Side-chain replacements in a nanobody against UPF0235 protein A8950_0881

The target is UPF0235 protein A8950_0881, from Alphaproteobacteria.

Target sequence: MTPRQVFTSYPGGIRLRLRVQPKSRREGPQGFVAEPDGEWALKFGINAAPEDGKANAAILALLAKRLKVAKTAISVAAGAKDRRKLIDIRGHEGELAAALAAWLAPLCADSTEQES

Starting nanobody (VHH), numbered sequentially along the chain rather than by an antibody scheme: QWQLVESGGGLVQAGGSLRLSCTASGFIFSTYYIGWYRQTAGNEREWVALITDGGIIRYADSVKGRFTISRDNAKNTVYLQMNSLKPEDTAVYYCTAGNLRRVTNGKVGYWGQGTPVTVSS

Backbone model:
Amino acid sequence: MTPRQVFTSYPGGIRLRLRVQPKSRREGPQGFVAEPDGEWALKFGINAAPEDGKANAAILALLAKRLKVAKTAISVAAGAKDRRKLIDIRGHEGELAAALAAWLAPLCADSTEQES
Amino acid sequence: QWQLVESGGGLVQAGGSLRLSCTASGFIFSTYYIGWYRQTAGNEREWVALITDGGIIRYADSVKGRFTISRDNAKNTVYLQMNSLKPEDTAVYYCTAGNLRRVTNGKVGYWGQGTPVTVSS
Repeated sequence: MTPRQVFTSYPGGIRLRLRVQPKSRREGPQGFVAEPDGEWALKFGINAAPEDGKANAAILALLAKRLKVAKTAISVAAGAKDRRKLIDIRGHEGELAAALAAWLAPLCADSTEQES
Repeated sequence: QWQLVESGGGLVQAGGSLRLSCTASGFIFSTYYIGWYRQTAGNEREWVALITDGGIIRYADSVKGRFTISRDNAKNTVYLQMNSLKPEDTAVYYCTAGNLRRVTNGKVGYWGQGTPVTVSS
């Protein structure tokens, strides 16, 4: 049984799942959410509407800055006009996964015992 | 039950060294990334270093060349060797463990309780 994933890896990069939170005061990662298809997505705040081309441009710019990759290495693979977006990021998949982990770990809850 | 326990913090003079340890129990440690973060009063937690389950290591620019992260999966432990310490390294240091491929209840991973480090001038 495959664990649920926020992104998938392949030899040329990763595919990141986003759930856009529009009209957000703070742009960028906000947490994680389970989607109806049983997969997980990164909640991602933006100020613009999710169907707006400016929203996509802002997402790609922030991702490129935080992951330290060229904007040309990042594209919207699906959901350009939808809150649910798939983002392709070209590069070494292990390095990209490490950069995501470093960026997103503050979204983890504070230490609380987890029932098994 | 999942637990993370930091140790090795304390008071040290500038230029000195400390080694922090983070020991985990209750989970398959080898499939998790382990990271160190630090926090000063009134500020957000700042990333310091990370080591992935595949052995990829990254450091914040402010600690590169001075800090070394390593992991021992057999002991479920990650170490942070901190050399050439500066007063600005003073903070509470937290370890965290996570797995972006195993999200449960909206949580990617977990934090330890923290170990305070004070670097005096």

Nothing here has been measured in the laboratory: all structures and effects on binding are a model's predictions.

Mutant 1. The replacement R102N, in the binder's CDR3 loop, ranks about level with the starting design. The arginine only grazes target P3 and R4, and the asparagine does the same. With so little contact, neither the length nor the positive charge of the old side chain seems to matter much. R102 stays.

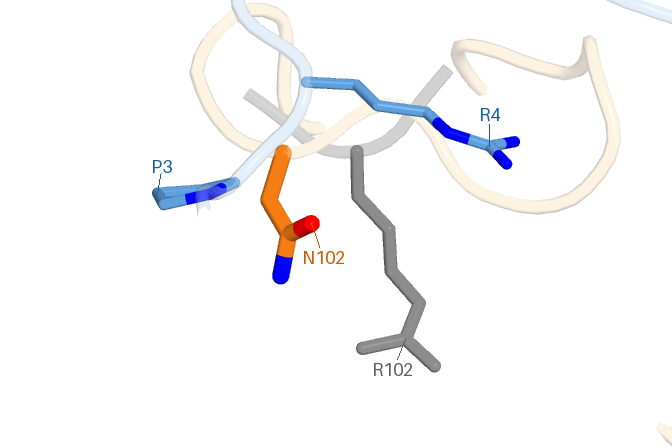
Binder replacement R102N beside target P3 and R4, with the old side chain in gray, the new one in orange and target residues in blue. These views use one predicted model apiece and draw its polar contacts as dashes; the description keeps to bonds found in a majority of the models.

Mutant 2. R101L, one position earlier in CDR3, is predicted to diminish binding. The arginine lies against target Q5 and forms a hydrogen bond with target S9. Leucine is shorter, branched and nonpolar, and may fit this spot less well, but the model cannot place the mutant reliably enough to show why. The replacement is dropped.

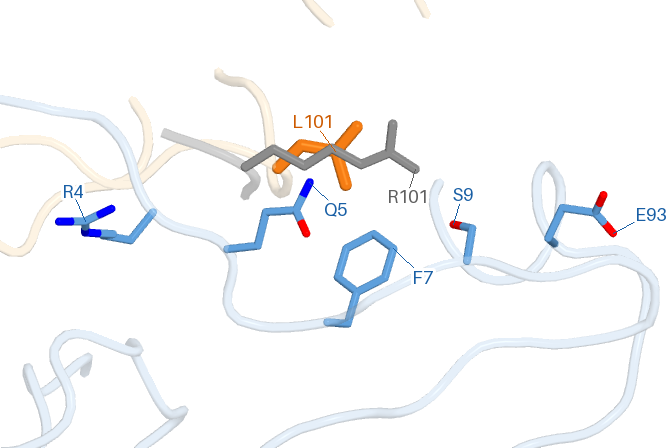
Binder replacement R101L, with target R4, Q5, F7, S9 and E93.

Mutant 3. With L50I in CDR2, predicted binding is essentially unchanged. The leucine rests on A101 in a target helix, and the isoleucine touches both that residue and target A102. These nonpolar side chains are the same size and appear to cover the alanine methyl groups about equally well. The added contact brings no clear benefit, and L50 is retained.

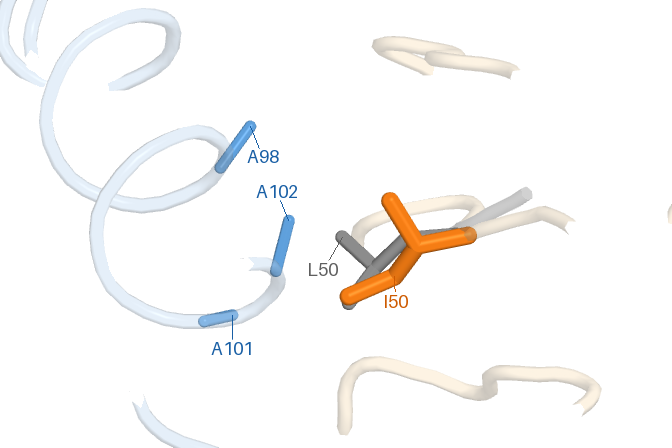
Binder replacement L50I near target A98, A101 and A102.

Mutant 4. N105G removes a CDR3 side chain and leaves the ranking about where it was. Neither residue makes lasting contact with the target, which probably explains the tolerance. Elsewhere, binder R58 loses its contact with target A98 at no evident cost. The starting sequence remains the best design so far.

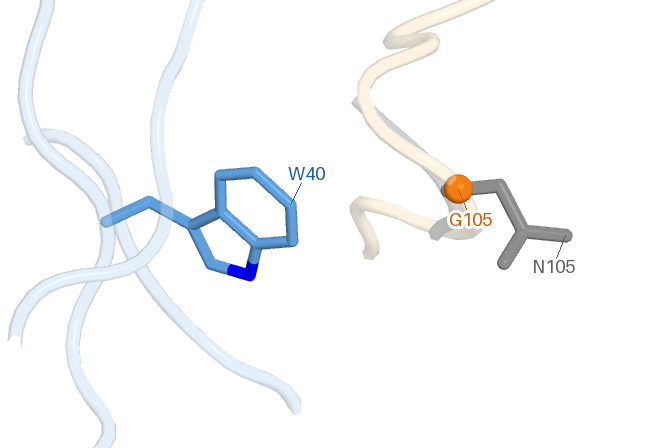
Binder replacement N105G, shown with target W40.

Mutant 5. Y33V, in CDR1, makes the nanobody less likely to bind, by the model. The tyrosine spans target A101 and A105, about one helical turn apart. The mutant has no dependable modelled arrangement, so it is only an inference that the small valine cannot cover this surface as a broad ring does. Y33V is set aside.

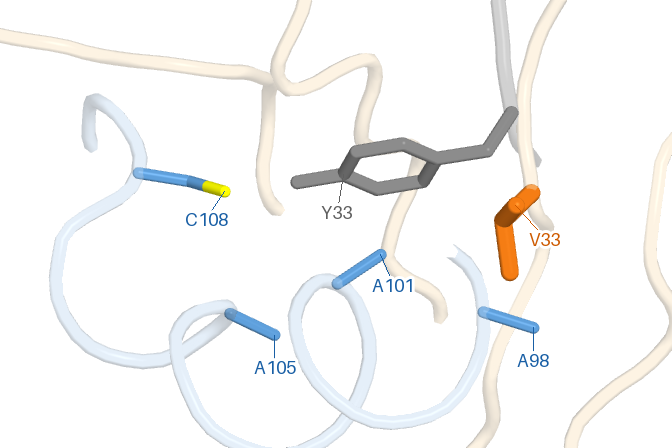
Binder replacement Y33V, with target A98, A101, A105 and C108.

Mutant 6. The calculation is indifferent to I56F, in CDR2. The isoleucine contacts target G94, E95 and A98, while the phenylalanine keeps the first two and trades A98 for target H92. Binder R58 loses its salt bridge to target E95, and binder G109 gains a hydrogen bond to target A109, backbone to backbone. These changes may offset one another, and I56 stays.

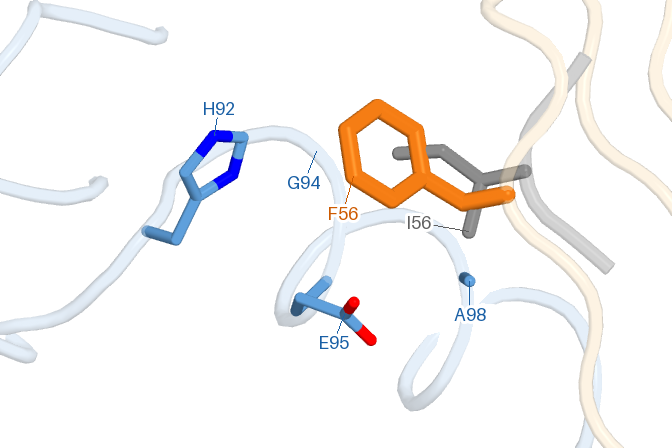
Binder replacement I56F among target H92, G94, E95 and A98.

Mutant 7. I56E puts a negative charge at the same position and ranks much like the starting design. In place of the isoleucine's contacts with target G94, E95 and A98, the glutamate merely brushes A98. Since both an aromatic and an acidic residue are tolerated, binder position 56 probably contributes little. The replacement is not carried forward.

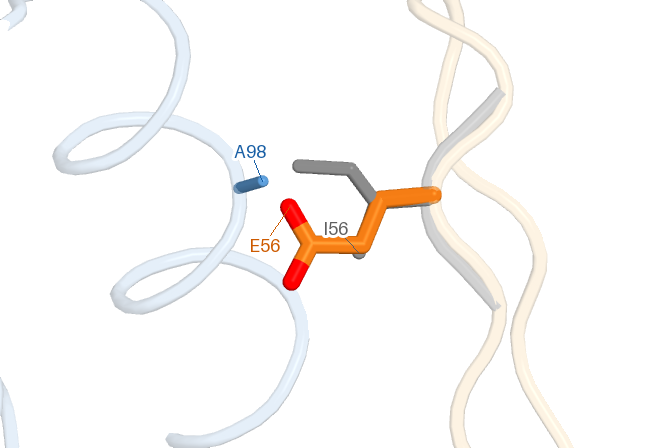
Binder replacement I56E near target A98, with the old binder superimposed on the new pose.

Mutant 8. R101M, in CDR3, is predicted to bind about as well as the starting design. Methionine cannot reproduce the arginine's charge or its hydrogen bond to target S9, so neither looks essential. The mutant's placement is uncertain, but the contrast with leucine suggests that a long, unbranched, flexible side chain suits the site beside target Q5. R101 remains.

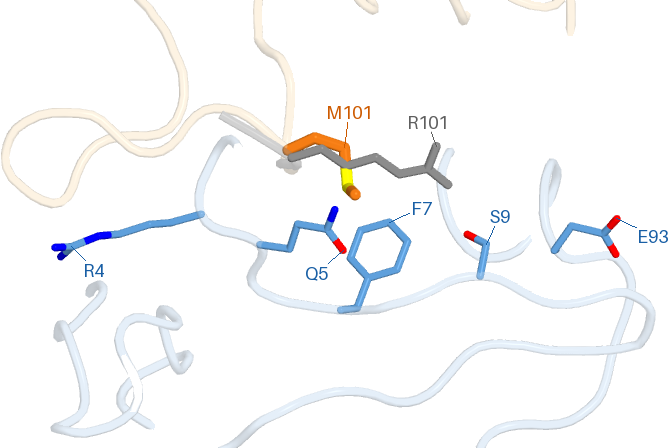
Binder replacement R101M, with target R4, Q5, F7, S9 and E93.

Mutant 9. L100S, also in CDR3, is disfavored by the calculation. The binder's leucine nestles among target F7, F32, L100 and L104, while its backbone forms a hydrogen bond with that of target V6. The model gives no trustworthy position for the serine. A small polar side chain would presumably leave this hydrophobic cluster poorly filled, and the leucine is kept.

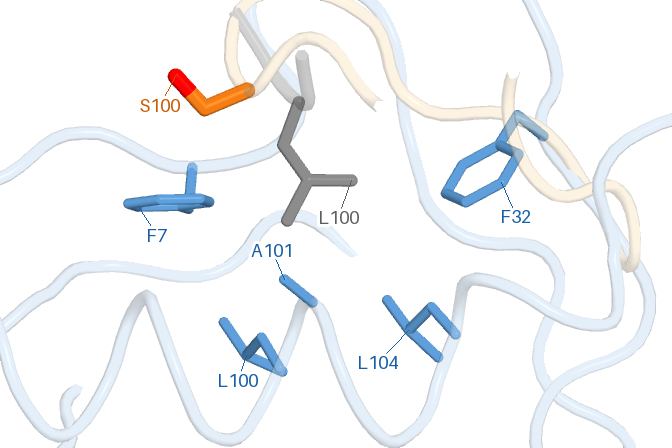
Binder replacement L100S, overlaid on the earlier design's pose, with target F7, F32, L100, A101 and L104.

Mutant 10. T104S, further along CDR3, makes no appreciable difference to predicted binding. The threonine has no persistent partner on the target, so losing its methyl group plausibly costs little, although the mutant's own contacts cannot be assigned with confidence. The starting sequence is still the best design so far.

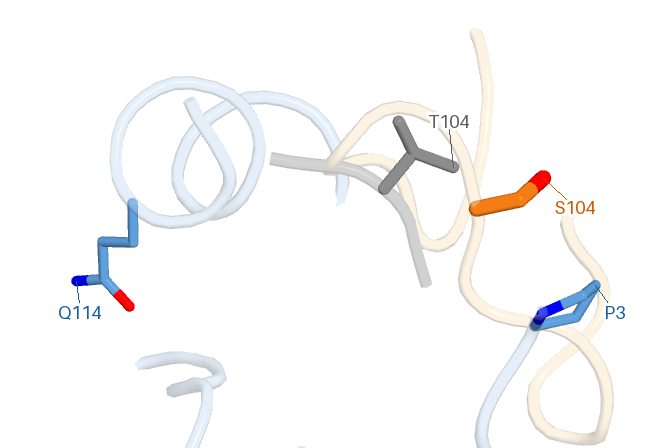
Binder replacement T104S, shown with target P3 and Q114.

Mutant 11. Y33F, in CDR1, is predicted to boost binding. The phenylalanine preserves the tyrosine's contacts with target A101 and A105 and also reaches target C108. A ring without the hydroxyl may sit more comfortably on this largely nonpolar surface. Other contacts shift too: binder L100 gains packing against target V6 but leaves target L100, binder V103 meets target R4, and the backbones of binder G109 and target C108 form a hydrogen bond. The Y33F mutant becomes the best design so far.

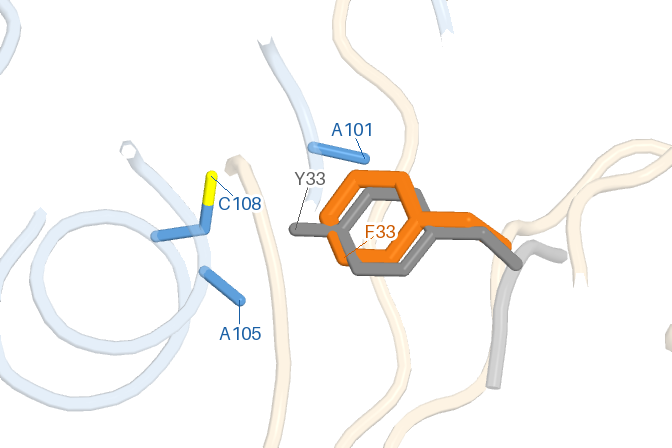
Binder replacement Y33F beside target A101, A105 and C108.

Mutant 12. R101F, in CDR3 of the Y33F design, ranks far lower than its parent. In that parent, the arginine has a backbone hydrogen bond to target Q5, leans on target F7 and forms a hydrogen bond with target S9. The phenylalanine retains only the F7 contact, and neighboring binder L100 stops packing against target V6. A bulky, rigid ring may disturb the way this stretch of CDR3 lies along the target. R101F is discarded.

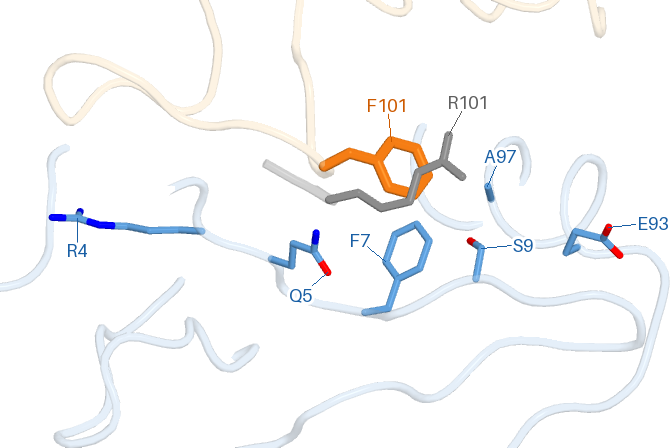
Binder replacement R101F, with target R4, Q5, F7, S9, E93 and A97.

Mutant 13. F33I, in CDR1, is predicted to bind worse than the best design so far. The isoleucine holds on to target A101 and picks up A97, but gives up the ring's contacts with target A105 and C108. Binder L100 exchanges packing on target V6 for target L104, and binder V108 loses target W40. Together with the valine result, this suggests that hydrophobicity alone is insufficient and that the reach of a flat ring matters. F33 stays.

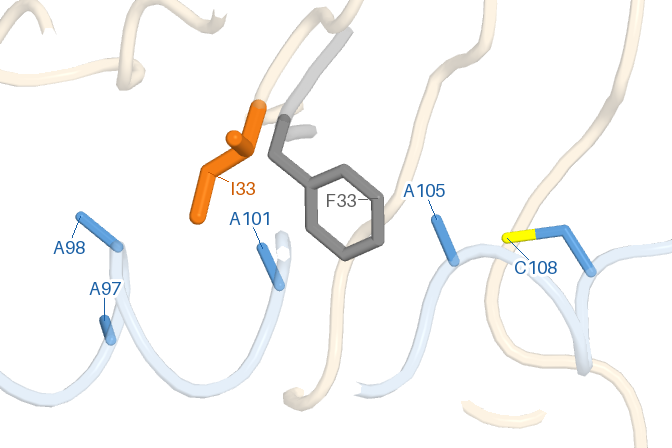
Binder replacement F33I near target A97, A98, A101, A105 and C108.

Mutant 14. R101G and K107R, made together in CDR3, are disfavored by the calculation. The glycine only skims target R4 and Q5, forfeiting the arginine's hydrogen bonds to target Q5 and S9 and its packing on F7. At binder position 107, light contact with target T112 becomes light contact with S111 and T112, and binder L100 regains target L100. The glycine looks the likelier cause, but neither replacement is tested alone. Both are dropped.

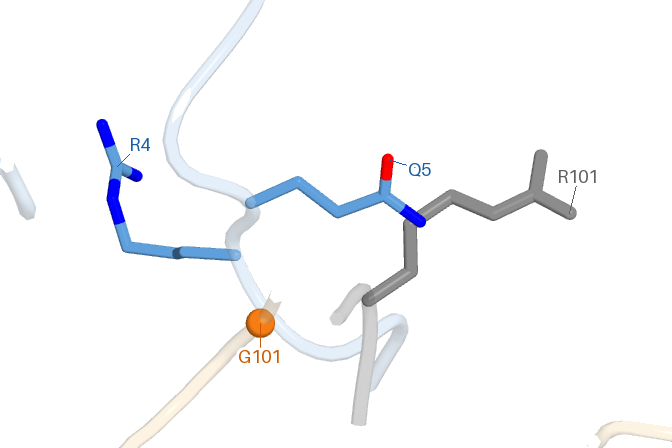
Binder replacement R101G beside target R4 and Q5, with the old binder superimposed on the new pose.

Mutant 15. G98I and V108P, made together in CDR3, are favored by the calculation. Where the glycine had no stable contact, the isoleucine meets target A101, A105 and C108. The proline keeps the valine's contacts with target F32 and C108, though not W40. Binder F33 shifts from target A105 toward A97 and A98, and binder W111 gains a hydrogen bond to the backbone of target A105. Meanwhile binder I56 loses target A98, and binder L100 loses target C108. The isoleucine may fill a gap against the helix and the proline may stiffen the loop, but their contributions cannot be separated. Both join Y33F in the best design so far.

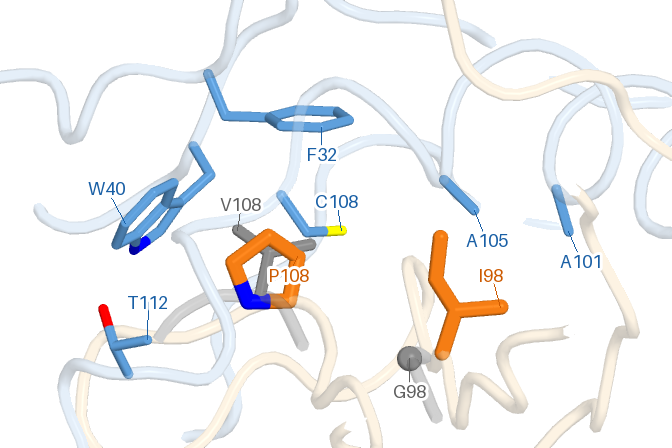
Binder replacements G98I and V108P, with target F32, W40, A101, A105, C108 and T112.

Mutant 16. R101Q, in CDR3 of this updated design, ranks about the same as its parent. The glutamine preserves the arginine's backbone hydrogen bond to target Q5 and its contact with F7. It also forms a hydrogen bond with target S9, which the arginine no longer does here, yet gains no clear advantage. Like methionine, it is unbranched and flexible, which again points to shape more than charge. R101 is retained.

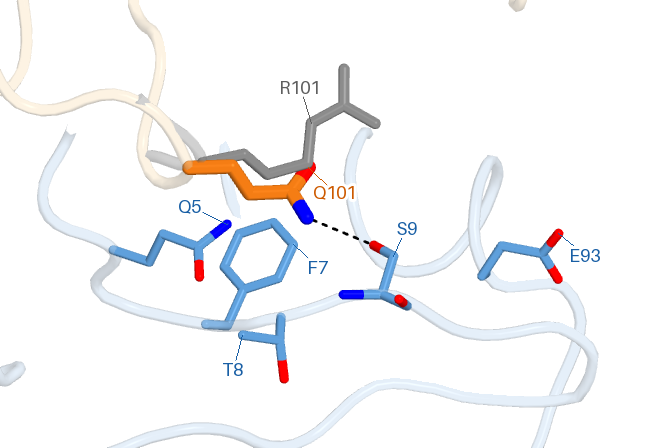
Binder replacement R101Q among target Q5, F7, T8, S9 and E93.

Mutant 17. V103I, in CDR3, makes the nanobody more likely to bind, by the model. Both residues form a hydrogen bond with target R4, backbone to backbone, and lie against target R4 and W40, so the contacts do not explain the gain. The extra carbon may simply give a snugger fit against the tryptophan ring and the arginine's aliphatic stem. V103I is carried forward.

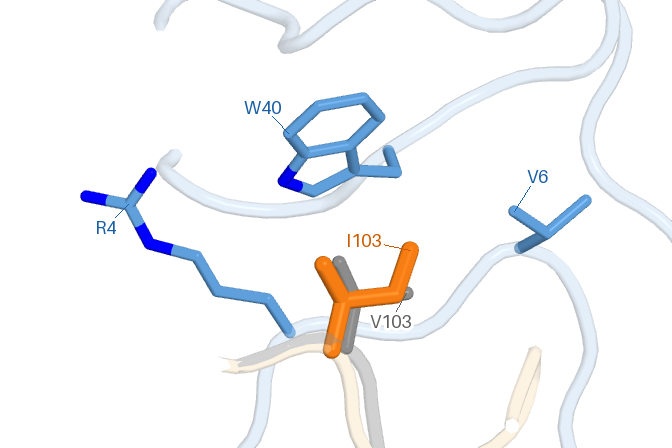
Binder replacement V103I beside target R4, V6 and W40.

Mutant 18. R101L, now in the CDR3 that carries I98, I103 and P108, ranks lower than the best design so far. The leucine keeps the arginine's backbone hydrogen bond to target Q5 and its packing on F7, and adds target T8. The contacts therefore do not account for the decline, although it matches mutant 2 and fits a preference for unbranched side chains here. The arginine stays.

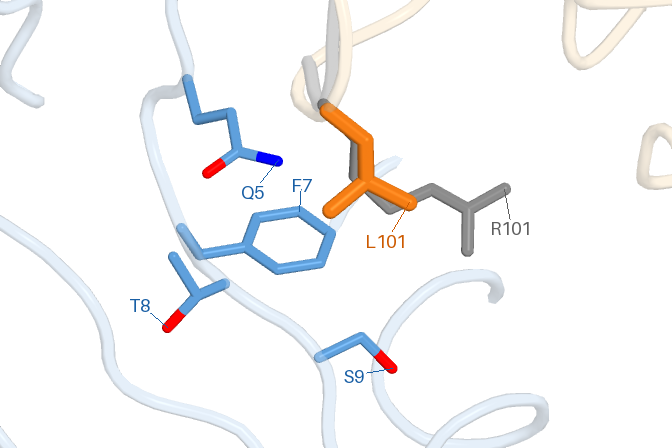
Binder replacement R101L, with target Q5, F7, T8 and S9.

The best design overall is mutant 17, which carries Y33F, G98I, V103I and V108P. It ranks far higher than the starting design, and its interface is predicted with moderate confidence.

Final sequence: QWQLVESGGGLVQAGGSLRLSCTASGFIFSTYFIGWYRQTAGNEREWVALITDGGIIRYADSVKGRFTISRDNAKNTVYLQMNSLKPEDTAVYYCTAINLRRITNGKPGYWGQGTPVTVSS

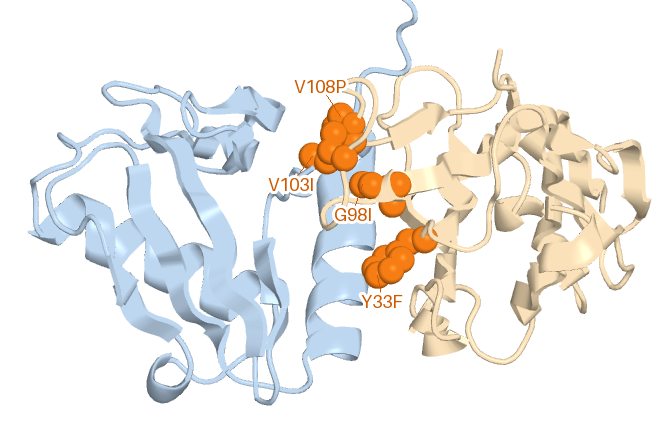
The whole final complex, with the target in pale blue, the binder in pale orange and side chains that differ from the start as orange spheres.

The predictions favor a binder that covers the target's alanine-rich helical face with nonpolar side chains. At binder position 33 they prefer an aromatic ring, phenylalanine above tyrosine, and at position 50 they accept leucine or isoleucine. Binder I98, against target A105 and C108, is favored as a pair with P108, which in the final model meets target F32, W40 and C108. Binder Y37, W47, T52, R58 and W111 also line the helical face, with R58 forming a salt bridge to target E95, but their preferences are untested.

The predictions also favor a CDR3 that runs along target R4 to F7, held by backbone hydrogen bonds. Here they prefer hydrophobic leucine at binder position 100, against target V6, F7 and F32, and isoleucine at 103, against target R4 and W40. Binder position 101 appears to need a long, flexible, unbranched side chain, with arginine, methionine and glutamine about equal.

By the model, the binder residues to avoid are valine or isoleucine at 33, serine at 100, and leucine or especially phenylalanine at 101. Glycine at 101 is also suspect, though tested only alongside K107R. The replacements tried at binder positions 56, 102, 104 and 105 make little predicted difference.